# Designing a minibinder for cytochrome c oxidase subunit III

The target is subunit III of a cbb3-type cytochrome c oxidase from Hyphomicrobiales, possibly just one domain of it.

Target sequence: MSVASAPPTTKSSPVLTAAAQVAVPANLETPRTVLIGAHLFRANCVACHGAPGVASFVLGLTPAPPNLLAAGRRNDPTEVFLKIKGGVAGTAMPAFGDALPEQSLWSLAAFLHHSRGISASDFDALSAAKADASQEDR

Starting minibinder: SREEILREVAERMAEVLRRAGDNIERRIEIMERFIRRKVRSPRKRRRYRRMLRRNLRRAEPGRRLELIVIIILPVLLNN

Folding the sequences together gives this model.
């Protein structure tokens, strides 16, 4: 194992540096954070990405938006956070960083990571709670 | 059906924007009127305006209408 005996002159893989510089919140996977993320997902993401029991209705996008809640996805919270914040170049996935505060982006990432494989009934219960009437906060 | 209603709303929105022309600032102004009806917080209104402007300025022209629909339609439907 050659742990580089030379100190790095530049630690400069931009991808590795960006990921390493994002501090993951300590409460990322609490039930409250996941609940907030589910509400935000229904409000902001389902139109394009769909969800269990909820068909997407924005059709014809190229490339097609992936099923973000499929059981086999990694949904690494840091990677998800960065993609939602900055969008995905070359696609119709917009950058949400101006519209959503960072704590909301982390809640979305937590929900997507935790809820892979969620059933339609569980998604409906989690995302359609009575707190969805608070539109001024969102 | 719900999907048919949502598709009809998206088509009407796209037609309004086509009649207004391709100017990004005019399209944002039109969309801001819809945002004001659904979003009461001035802070949130400014955030959506910034989101529209950033995404439209970065996008290829052929994707701009699509992005406006993608960004605004959930706001209209969920508020």
């Amino acid at each position: 194992m050659s742990v580089a005996s030379a100190p790095p002159t530049t630690k400069s893989s931009p991808v590795l540096t960006a990921a390493a510089q994002v501090a993951v919140p300590a409460n990322l996977e609490t039930p409250r954070t996941v609940l907030i993320g589910a509400h935000l997902f229904r409000a902001n993401c389902v139109a394009c990405h769909g969800a269990p029991g909820v068909a997407s209705f924005v059709l014809g996008l190229t490339p097609a938006p992936p099923n973000l809640l499929a059981a086999g996805r990694r949904n690494d919270p840091t990677e998800v956070f960065l993609k939602i914040k900055g969008g995905v170049a070359g696609t119709a996935m917009p950058a949400f960083g101006d519209a959503l505060p960072e704590q909301s982006l982390w809640s979305l990432a937590a929900f997507l990571h935790h809820s892979r494989g969620i059933s339609a009934s569980d998604f409906d219960a989690l995302s359609a709670a009575k707190a969805d009437a608070s539109q001024e906060d969102r | 059906s719900r999907e048919e209603i949502l598709r009809e709303v998206a088509e009407r929105m796209a037609e309004v924007l086509r009649r207004a022309g391709d100017n990004i600032e005019r399209r944002i102004e039109i969309m801001e009127r819809f945002i004001r009806r659904k979003v009461r917080s001035p802070r949130k209104r400014r955030r959506y305006r910034r989101m529209l402007r950033r995404n439209l300025r970065r996008a290829e022209p052929g994707r701009r209408l699509e992005l406006i629909v993608i960004i605004i339609l959930p706001v209209l439907l969920n508020n």

Nothing here comes from the lab: every structure and every effect on binding is a computer prediction.

## Helix 4 and the target's L61

Round 1 makes two replacements in the binder, R2→T in helix 1 and E66→A in helix 4, and computed binding goes down sharply. R2 has no consistent partner in the starting design, while E66 rests against the target's L61. The variant cannot be placed on the target with confidence, so there are no new contacts to read.

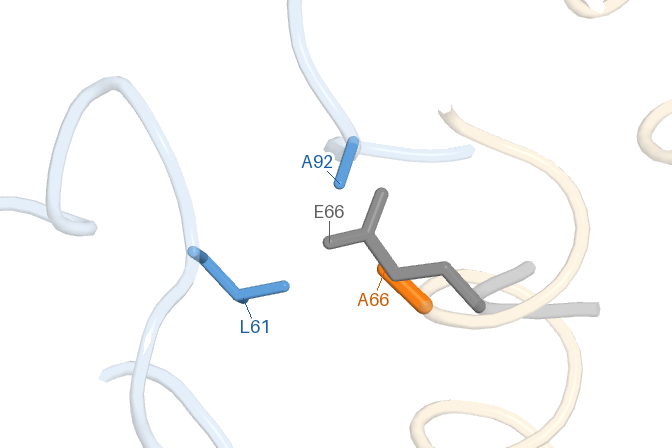
E66→A near the target's L61 and A92, with the old side chain in gray, the new one in orange and target residues in blue. The close-ups each come from a single predicted structure, whose polar contacts are dashed; the text counts only contacts that most of the models share.

Round 2 tries E66→A alone, and the binder is predicted to bind far more weakly. Alanine only grazes the target's L61, and a new contact between the binder's L77 and the target's A43 does not make up for it. Glutamate has a short nonpolar stem beneath its charge, which probably covers the leucine as a lone methyl group cannot. This replacement could account for round 1 by itself. The starting design remains the baseline.

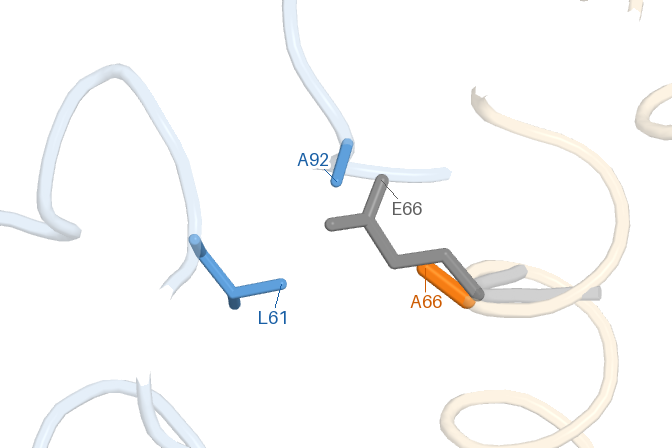
E66→A beside the target's L61 and A92.

## Helix 3 and the target's P94–A99 loop

Round 3 pairs R50→Y with N55→W in helix 3, which is predicted to impair binding severely. In the baseline, R50 lies against the target's D98, while N55 touches P94 and A95 and hydrogen bonds to the A95 backbone. The variant has no reliable docked structure. A bulky tryptophan may not fit where a small amide reaches the backbone, but the two replacements cannot be judged separately. Both are dropped.

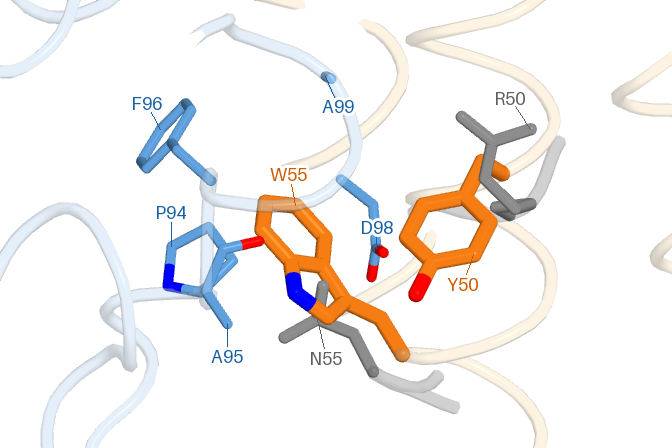
N55→W and R50→Y, overlaid on the earlier pose, with the target's P94, A95, F96, D98 and A99.

## The surface around the target's F57

Round 4 makes E3→R in helix 1, and computed binding goes up. The glutamate only brushes the target's A55, whereas arginine hydrogen bonds to the backbone of S56 and lies against F57. Its long stem suits an aromatic ring, and its tip can donate hydrogen bonds to backbone oxygens, which plausibly helps here. This design becomes the baseline.

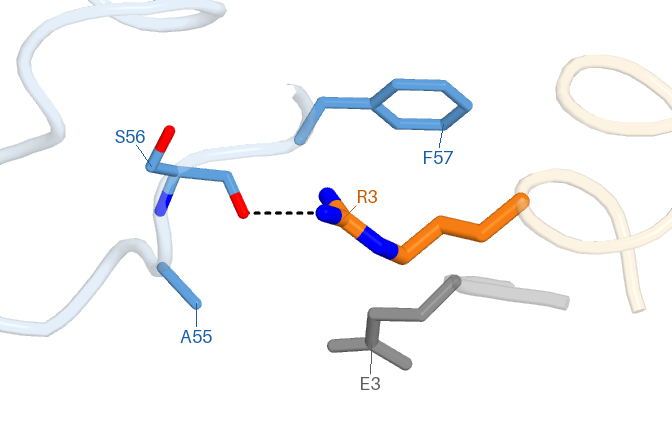
E3→R with the target's A55, S56 and F57, the old binder overlaid on the new pose.

Round 5 combines L67→I, I70→V, L73→F and L77→M in helix 4, and the result is predicted to bind more tightly. Where L73 touches only the target's F57, phenylalanine reaches A47 and V58 as well, a broad ring on a nonpolar patch. I67 keeps the target's A92 but gives up P94, V70 keeps C48, L61 and P94 but gives up A92, and position 77 moves from F57 to A43.

Elsewhere, the binder's R3 loses its bond to S56 and ends up near the target's like-charged R42. The wider reach of F73 is an appealing explanation for the gain, but no single replacement can claim it. All four enter the baseline.

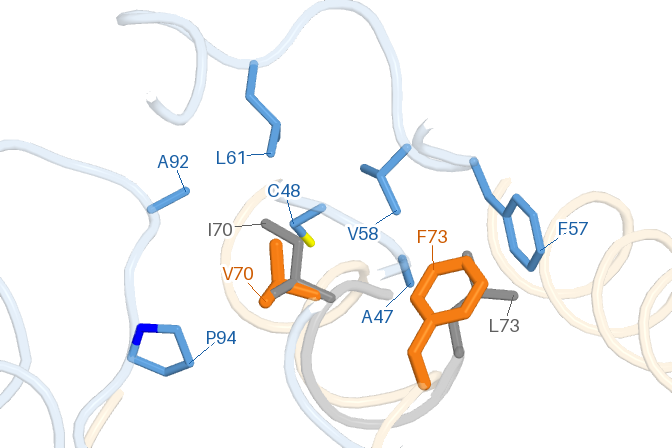
I70→V and L73→F among the target's A47, C48, F57, V58, L61, A92 and P94.

Round 6 tests R3→M, and computed binding holds about level. Methionine removes the positive charge near the target's R42 and settles against F57. Neither change brings a net benefit, so the baseline keeps R3.

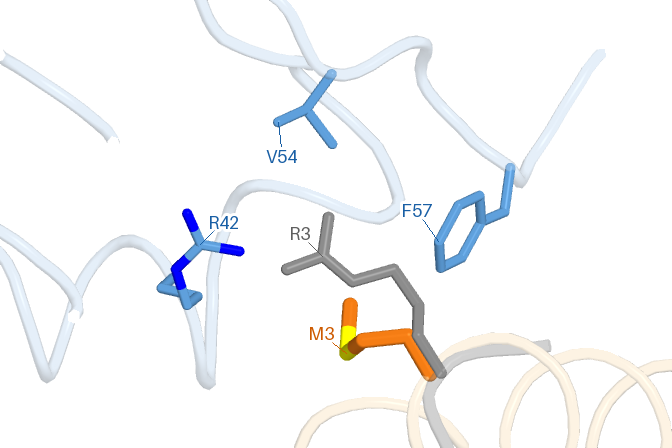
R3→M near the target's R42, V54 and F57.

Round 7 tests F73→D, and computed binding goes down steeply. The binder's ring on the target's A47, F57 and V58 gives way to a short, charged side chain, and no dependable pose emerges. Pressing a carboxylate against a greasy surface strips away its water without offering a partner, which probably explains why leucine and phenylalanine serve here and aspartate does not. F73 stays.

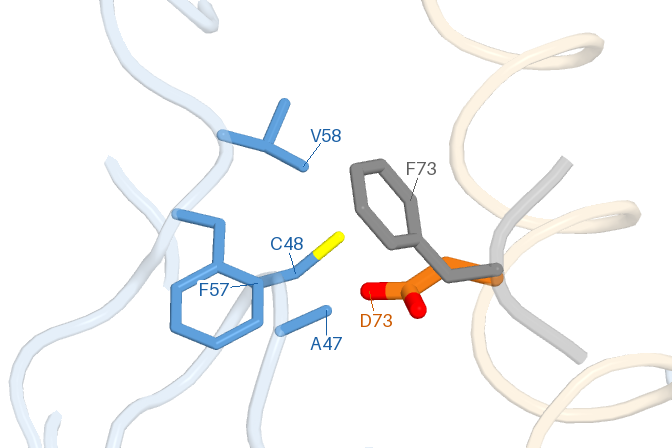
F73→D, overlaid on the earlier pose, with the target's A47, C48, F57 and V58.

## The target's G60–T62 loop and its neighbors

Round 8 brings R54→K in helix 3 and E66→D in helix 4, with little effect on computed binding. Lysine preserves the salt bridge that arginine makes with the target's D98. Aspartate loses glutamate's contact with the target's A92 but still rests on L61, consistent with the idea that alanine was too small to cover it. The baseline is unchanged.

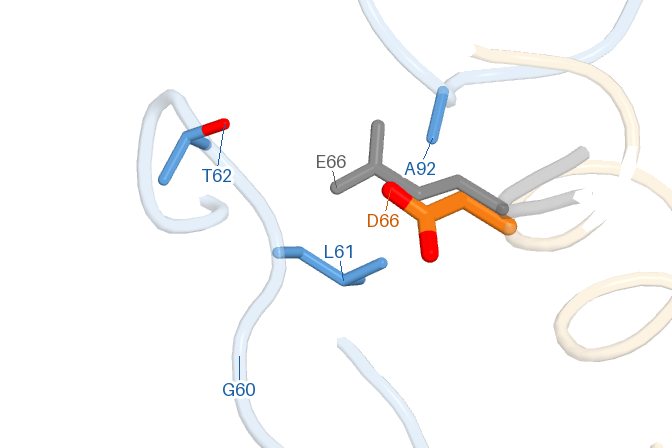
E66→D with the target's G60, L61, T62 and A92.

Round 9 makes E66→Q and P74→V, both in helix 4, and the pair is predicted to improve binding. Glutamine leaves the target's A92 but stays on L61, adding hydrogen bonds to the backbones of G60 and T62 and to the T62 side chain. Its amide can donate hydrogen bonds as well as accept them, which a charged glutamate cannot.

Valine touches the target's F96 just as proline does, and removing a proline may steady the helix. The binder's R3 and N78 also gain backbone hydrogen bonds to the target's A55 and A43, respectively. Either replacement could be responsible for the gain, and both join the baseline.

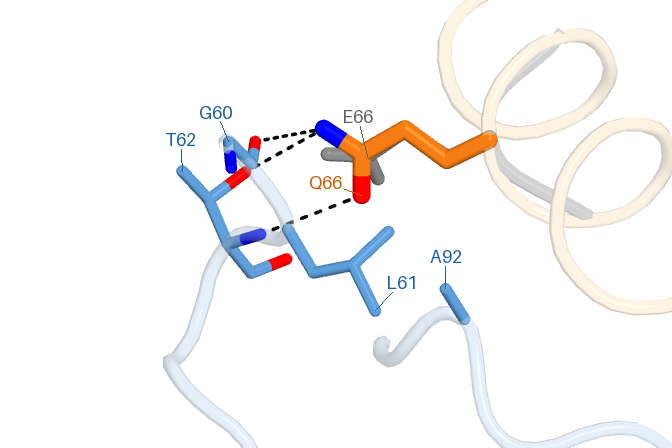
E66→Q with the target's G60, L61, T62 and A92.

Round 10 tries V69→L in helix 4, and the binder is predicted to bind about as well as before. Leucine makes proper contact with the target's V58, which valine only skims. The extra contact brings no clear reward, and V69 is retained.

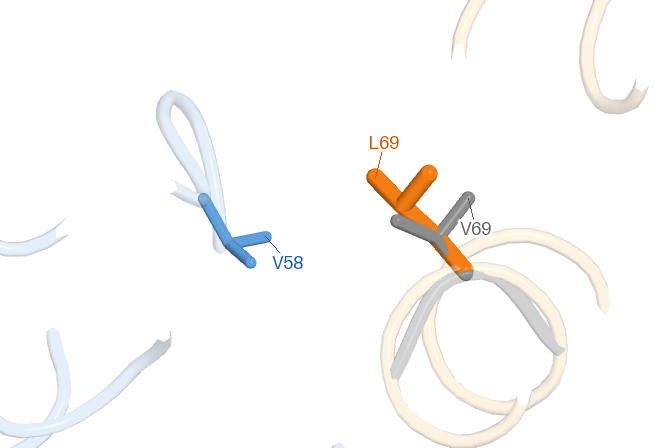
V69→L beside the target's V58.

Round 11 combines R7→E, R50→A, R63→M and Q66→E across helices 1, 3 and 4, and computed binding stays much the same. E7 still touches the target's F57, and A50 still touches D98. M63 lies on the target's T91 and A92 without arginine's backbone bonds to T62 and G90, while E66 keeps L61 but loses glutamine's hydrogen bonds. Those bonds therefore look dispensable in this combination, which cautions against crediting round 9 to Q66 alone. None of the four is adopted.

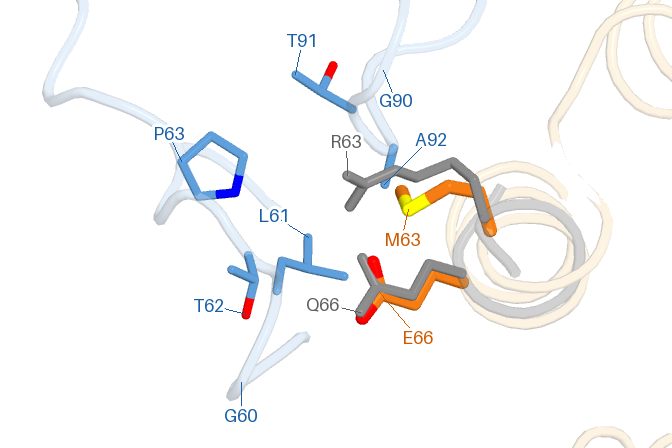
R63→M and Q66→E with the target's G60–P63 and G90–A92.

## Helix 3 and the target's P94 region

Round 12 makes R43→E and K44→R in the binder's helix 3, and computed binding hardly moves. Neither position has a lasting contact with the target before or after, which probably explains why even a charge reversal is tolerated. The baseline stands.

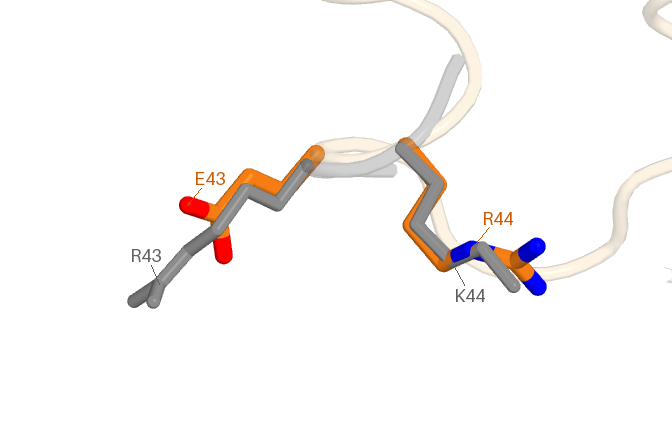
K44→R and R43→E, with no target residue close enough to draw.

Round 13 brings together R3→S, M51→F, R63→K and V70→L, and the variant is predicted to bind much more weakly. S3 loses arginine's bond to the target's A55 and scarcely reaches F57. In helix 3, F51 adds the target's A95 to methionine's contacts with P94, F96 and A99, but the binder's R47 and Y48 both come off A99. K63 still bonds to the target's T62 but loses G90 and A92, and L70 loses L61.

A rigid ring at 51 may push helix 3 away where flexible methionine fits, though any of the four could contribute. All are discarded.

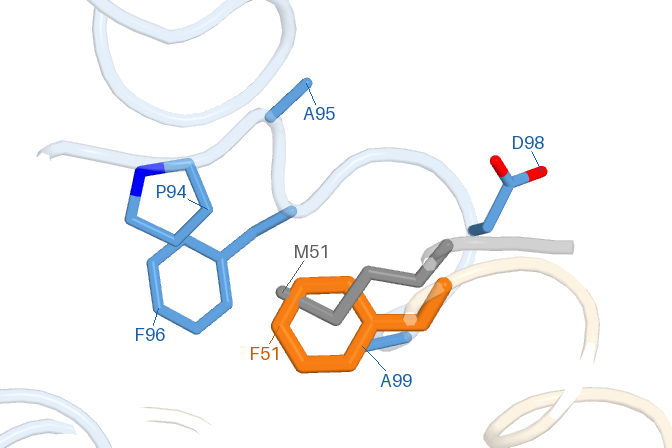
M51→F against the target's P94, A95, F96, D98 and A99.

## The target's G90–A92 stretch

Round 14 pairs R7→Q with R63→M, leaving computed binding essentially unchanged. Q7 trades arginine's contact with the target's F57 for a hydrogen bond to that residue's backbone. M63 gives up arginine's hydrogen bonds but lies along the target's G90, T91 and A92, so a long, flexible side chain may be enough here. The baseline keeps both arginines.

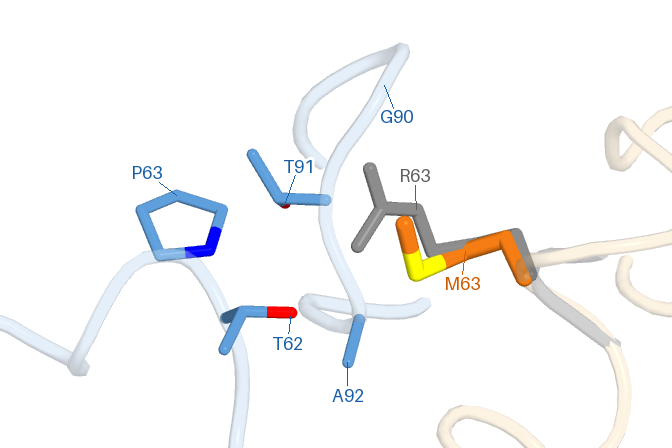
R63→M with the target's T62, P63, G90, T91 and A92.

Round 15 makes R3→T, R54→Q, R63→W and Q66→E, a set predicted to impair binding greatly. T3 loses hold of the target's A55 and F57. Neutral Q54 forfeits the salt bridge and hardly meets D98. W63 spreads over the target's T62 and G90–A92, keeping a backbone bond only to G90, and E66 stays on L61 without its hydrogen bonds.

Since Q66→E is tolerated in round 11, suspicion falls more on the lost salt bridge, the bulky tryptophan or the short side chain at 3. These cannot be told apart, and the baseline is kept.

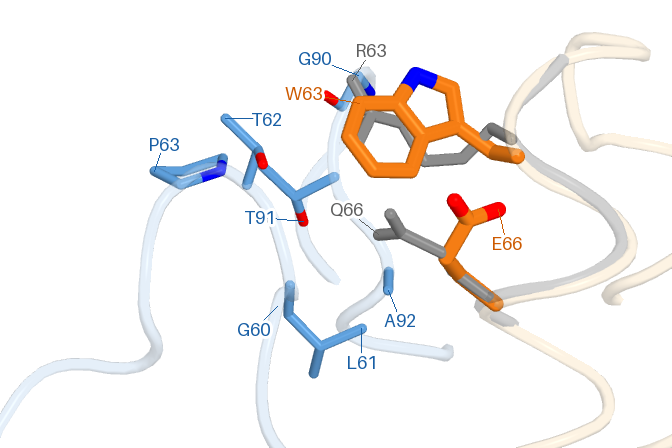
R63→W and Q66→E with the target's G60–P63 and G90–A92.

## The nonpolar face of helix 4 and its edges

Round 16 applies R3→E, I67→L, V70→I and F73→L, and computed binding is roughly unchanged. These are all starting residues. E3 touches the target's F57 without bonding to A55, L67 regains P94, I70 swaps L61 for A92, and L73 retreats to F57 alone. The binder's Q66 also loses its hydrogen bonds.

The contacts do not explain why undoing so much of rounds 4 and 5 costs so little. Those gains may depend on context, since Q66, V74 and M77 are still present here. The baseline does not change.

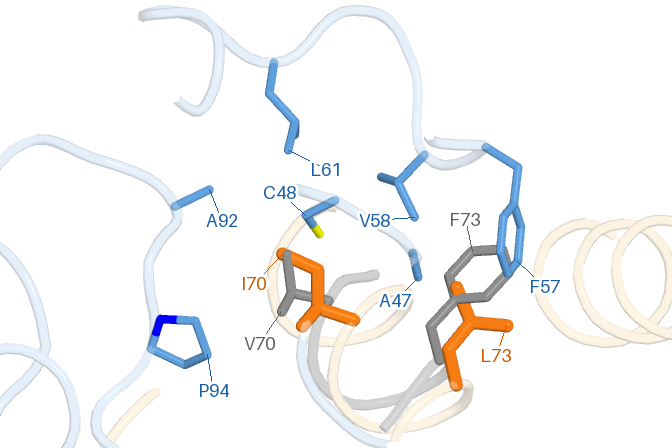
V70→I and F73→L among the target's A47, C48, F57, V58, L61, A92 and P94.

Round 17 combines R3→K, R50→S, V74→T and M77→F, and the binder is predicted to bind about as tightly as the baseline. K3 loses arginine's contacts, though the binder's R2 and I5 now meet the target's F57. S50 stays on the target's D98 and adds a hydrogen bond. T74 only brushes F96, where valine sits firmly, while F77 makes contacts with A43, A47 and F57 that are faint or absent with methionine. Gains and losses may cancel, and nothing is carried forward.

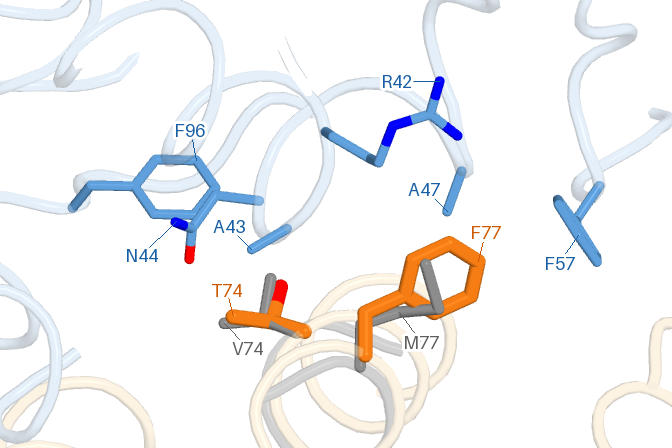
M77→F and V74→T with the target's R42, A43, N44, A47, F57 and F96.

## Position 63 and the neighboring loops

Round 18 tests R63→M alone, and computed binding shows no clear shift. Methionine again lies along the target's G90, T91 and A92 without arginine's bonds to T62 and G90. In agreement with rounds 11 and 14, this position appears to need neither the charge nor those bonds. R63 remains.

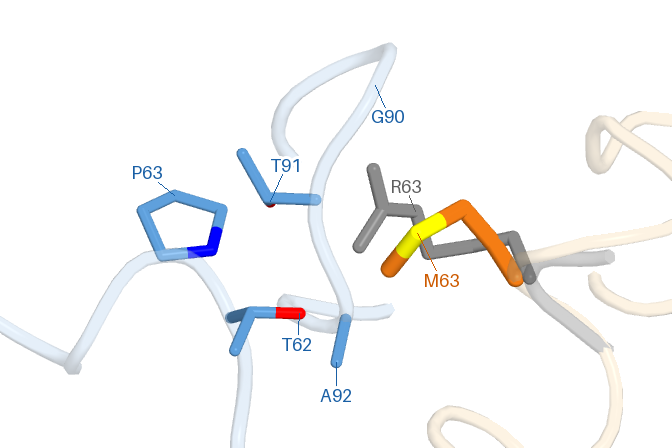
R63→M with the target's T62, P63, G90, T91 and A92.

## What this target wants

The best design is the one from round 9, carrying E3→R, E66→Q, L67→I, I70→V, L73→F, P74→V and L77→M. It is predicted to bind far more tightly than the starting design, with a confidently modelled interface.

Final sequence: SRREILREVAERMAEVLRRAGDNIERRIEIMERFIRRKVRSPRKRRRYRRMLRRNLRRAEPGRRLQIIVVIIFVVLMNN

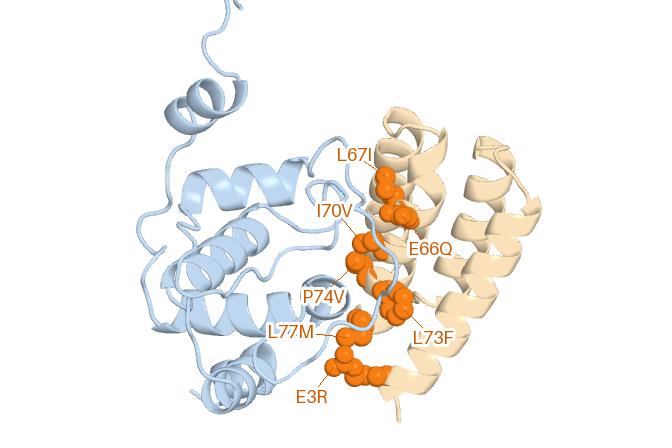
The whole final complex, with the target in pale blue, the binder in pale orange and side chains that differ from the start as orange spheres.

The predictions favor a nonpolar face on helix 4. Binder position 73 suits phenylalanine or leucine against the target's F57 patch, and 67 and 70 suit branched aliphatic side chains around the target's C48, L61, A92 and P94. Valine at 74 covers the target's F96. Position 66 needs enough side chain to rest on the target's L61: glutamine, glutamate and aspartate all serve. At 63, long and flexible arginine or methionine suits the target's G90–A92 stretch.

On helix 3, the predictions favor keeping M51 and N55 against the target's P94 loop and a positive charge at 54 opposite its D98, though none of these is tested alone. On helix 1, arginine or methionine at 3 suits the target's F57, with other long side chains tolerated in combination. Binder positions 7, 43 and 44 look forgiving, and 50 accepts small residues.

The clearest things to avoid are alanine at 66 and aspartate at 73, each enough to cause a large drop in computed binding. Aromatics at 50, 51, 55 or 63, lysine at 63, leucine at 70, short side chains at 3 and a neutral residue at 54 appear only in combinations that fare badly, so they deserve caution without being individually ruled out.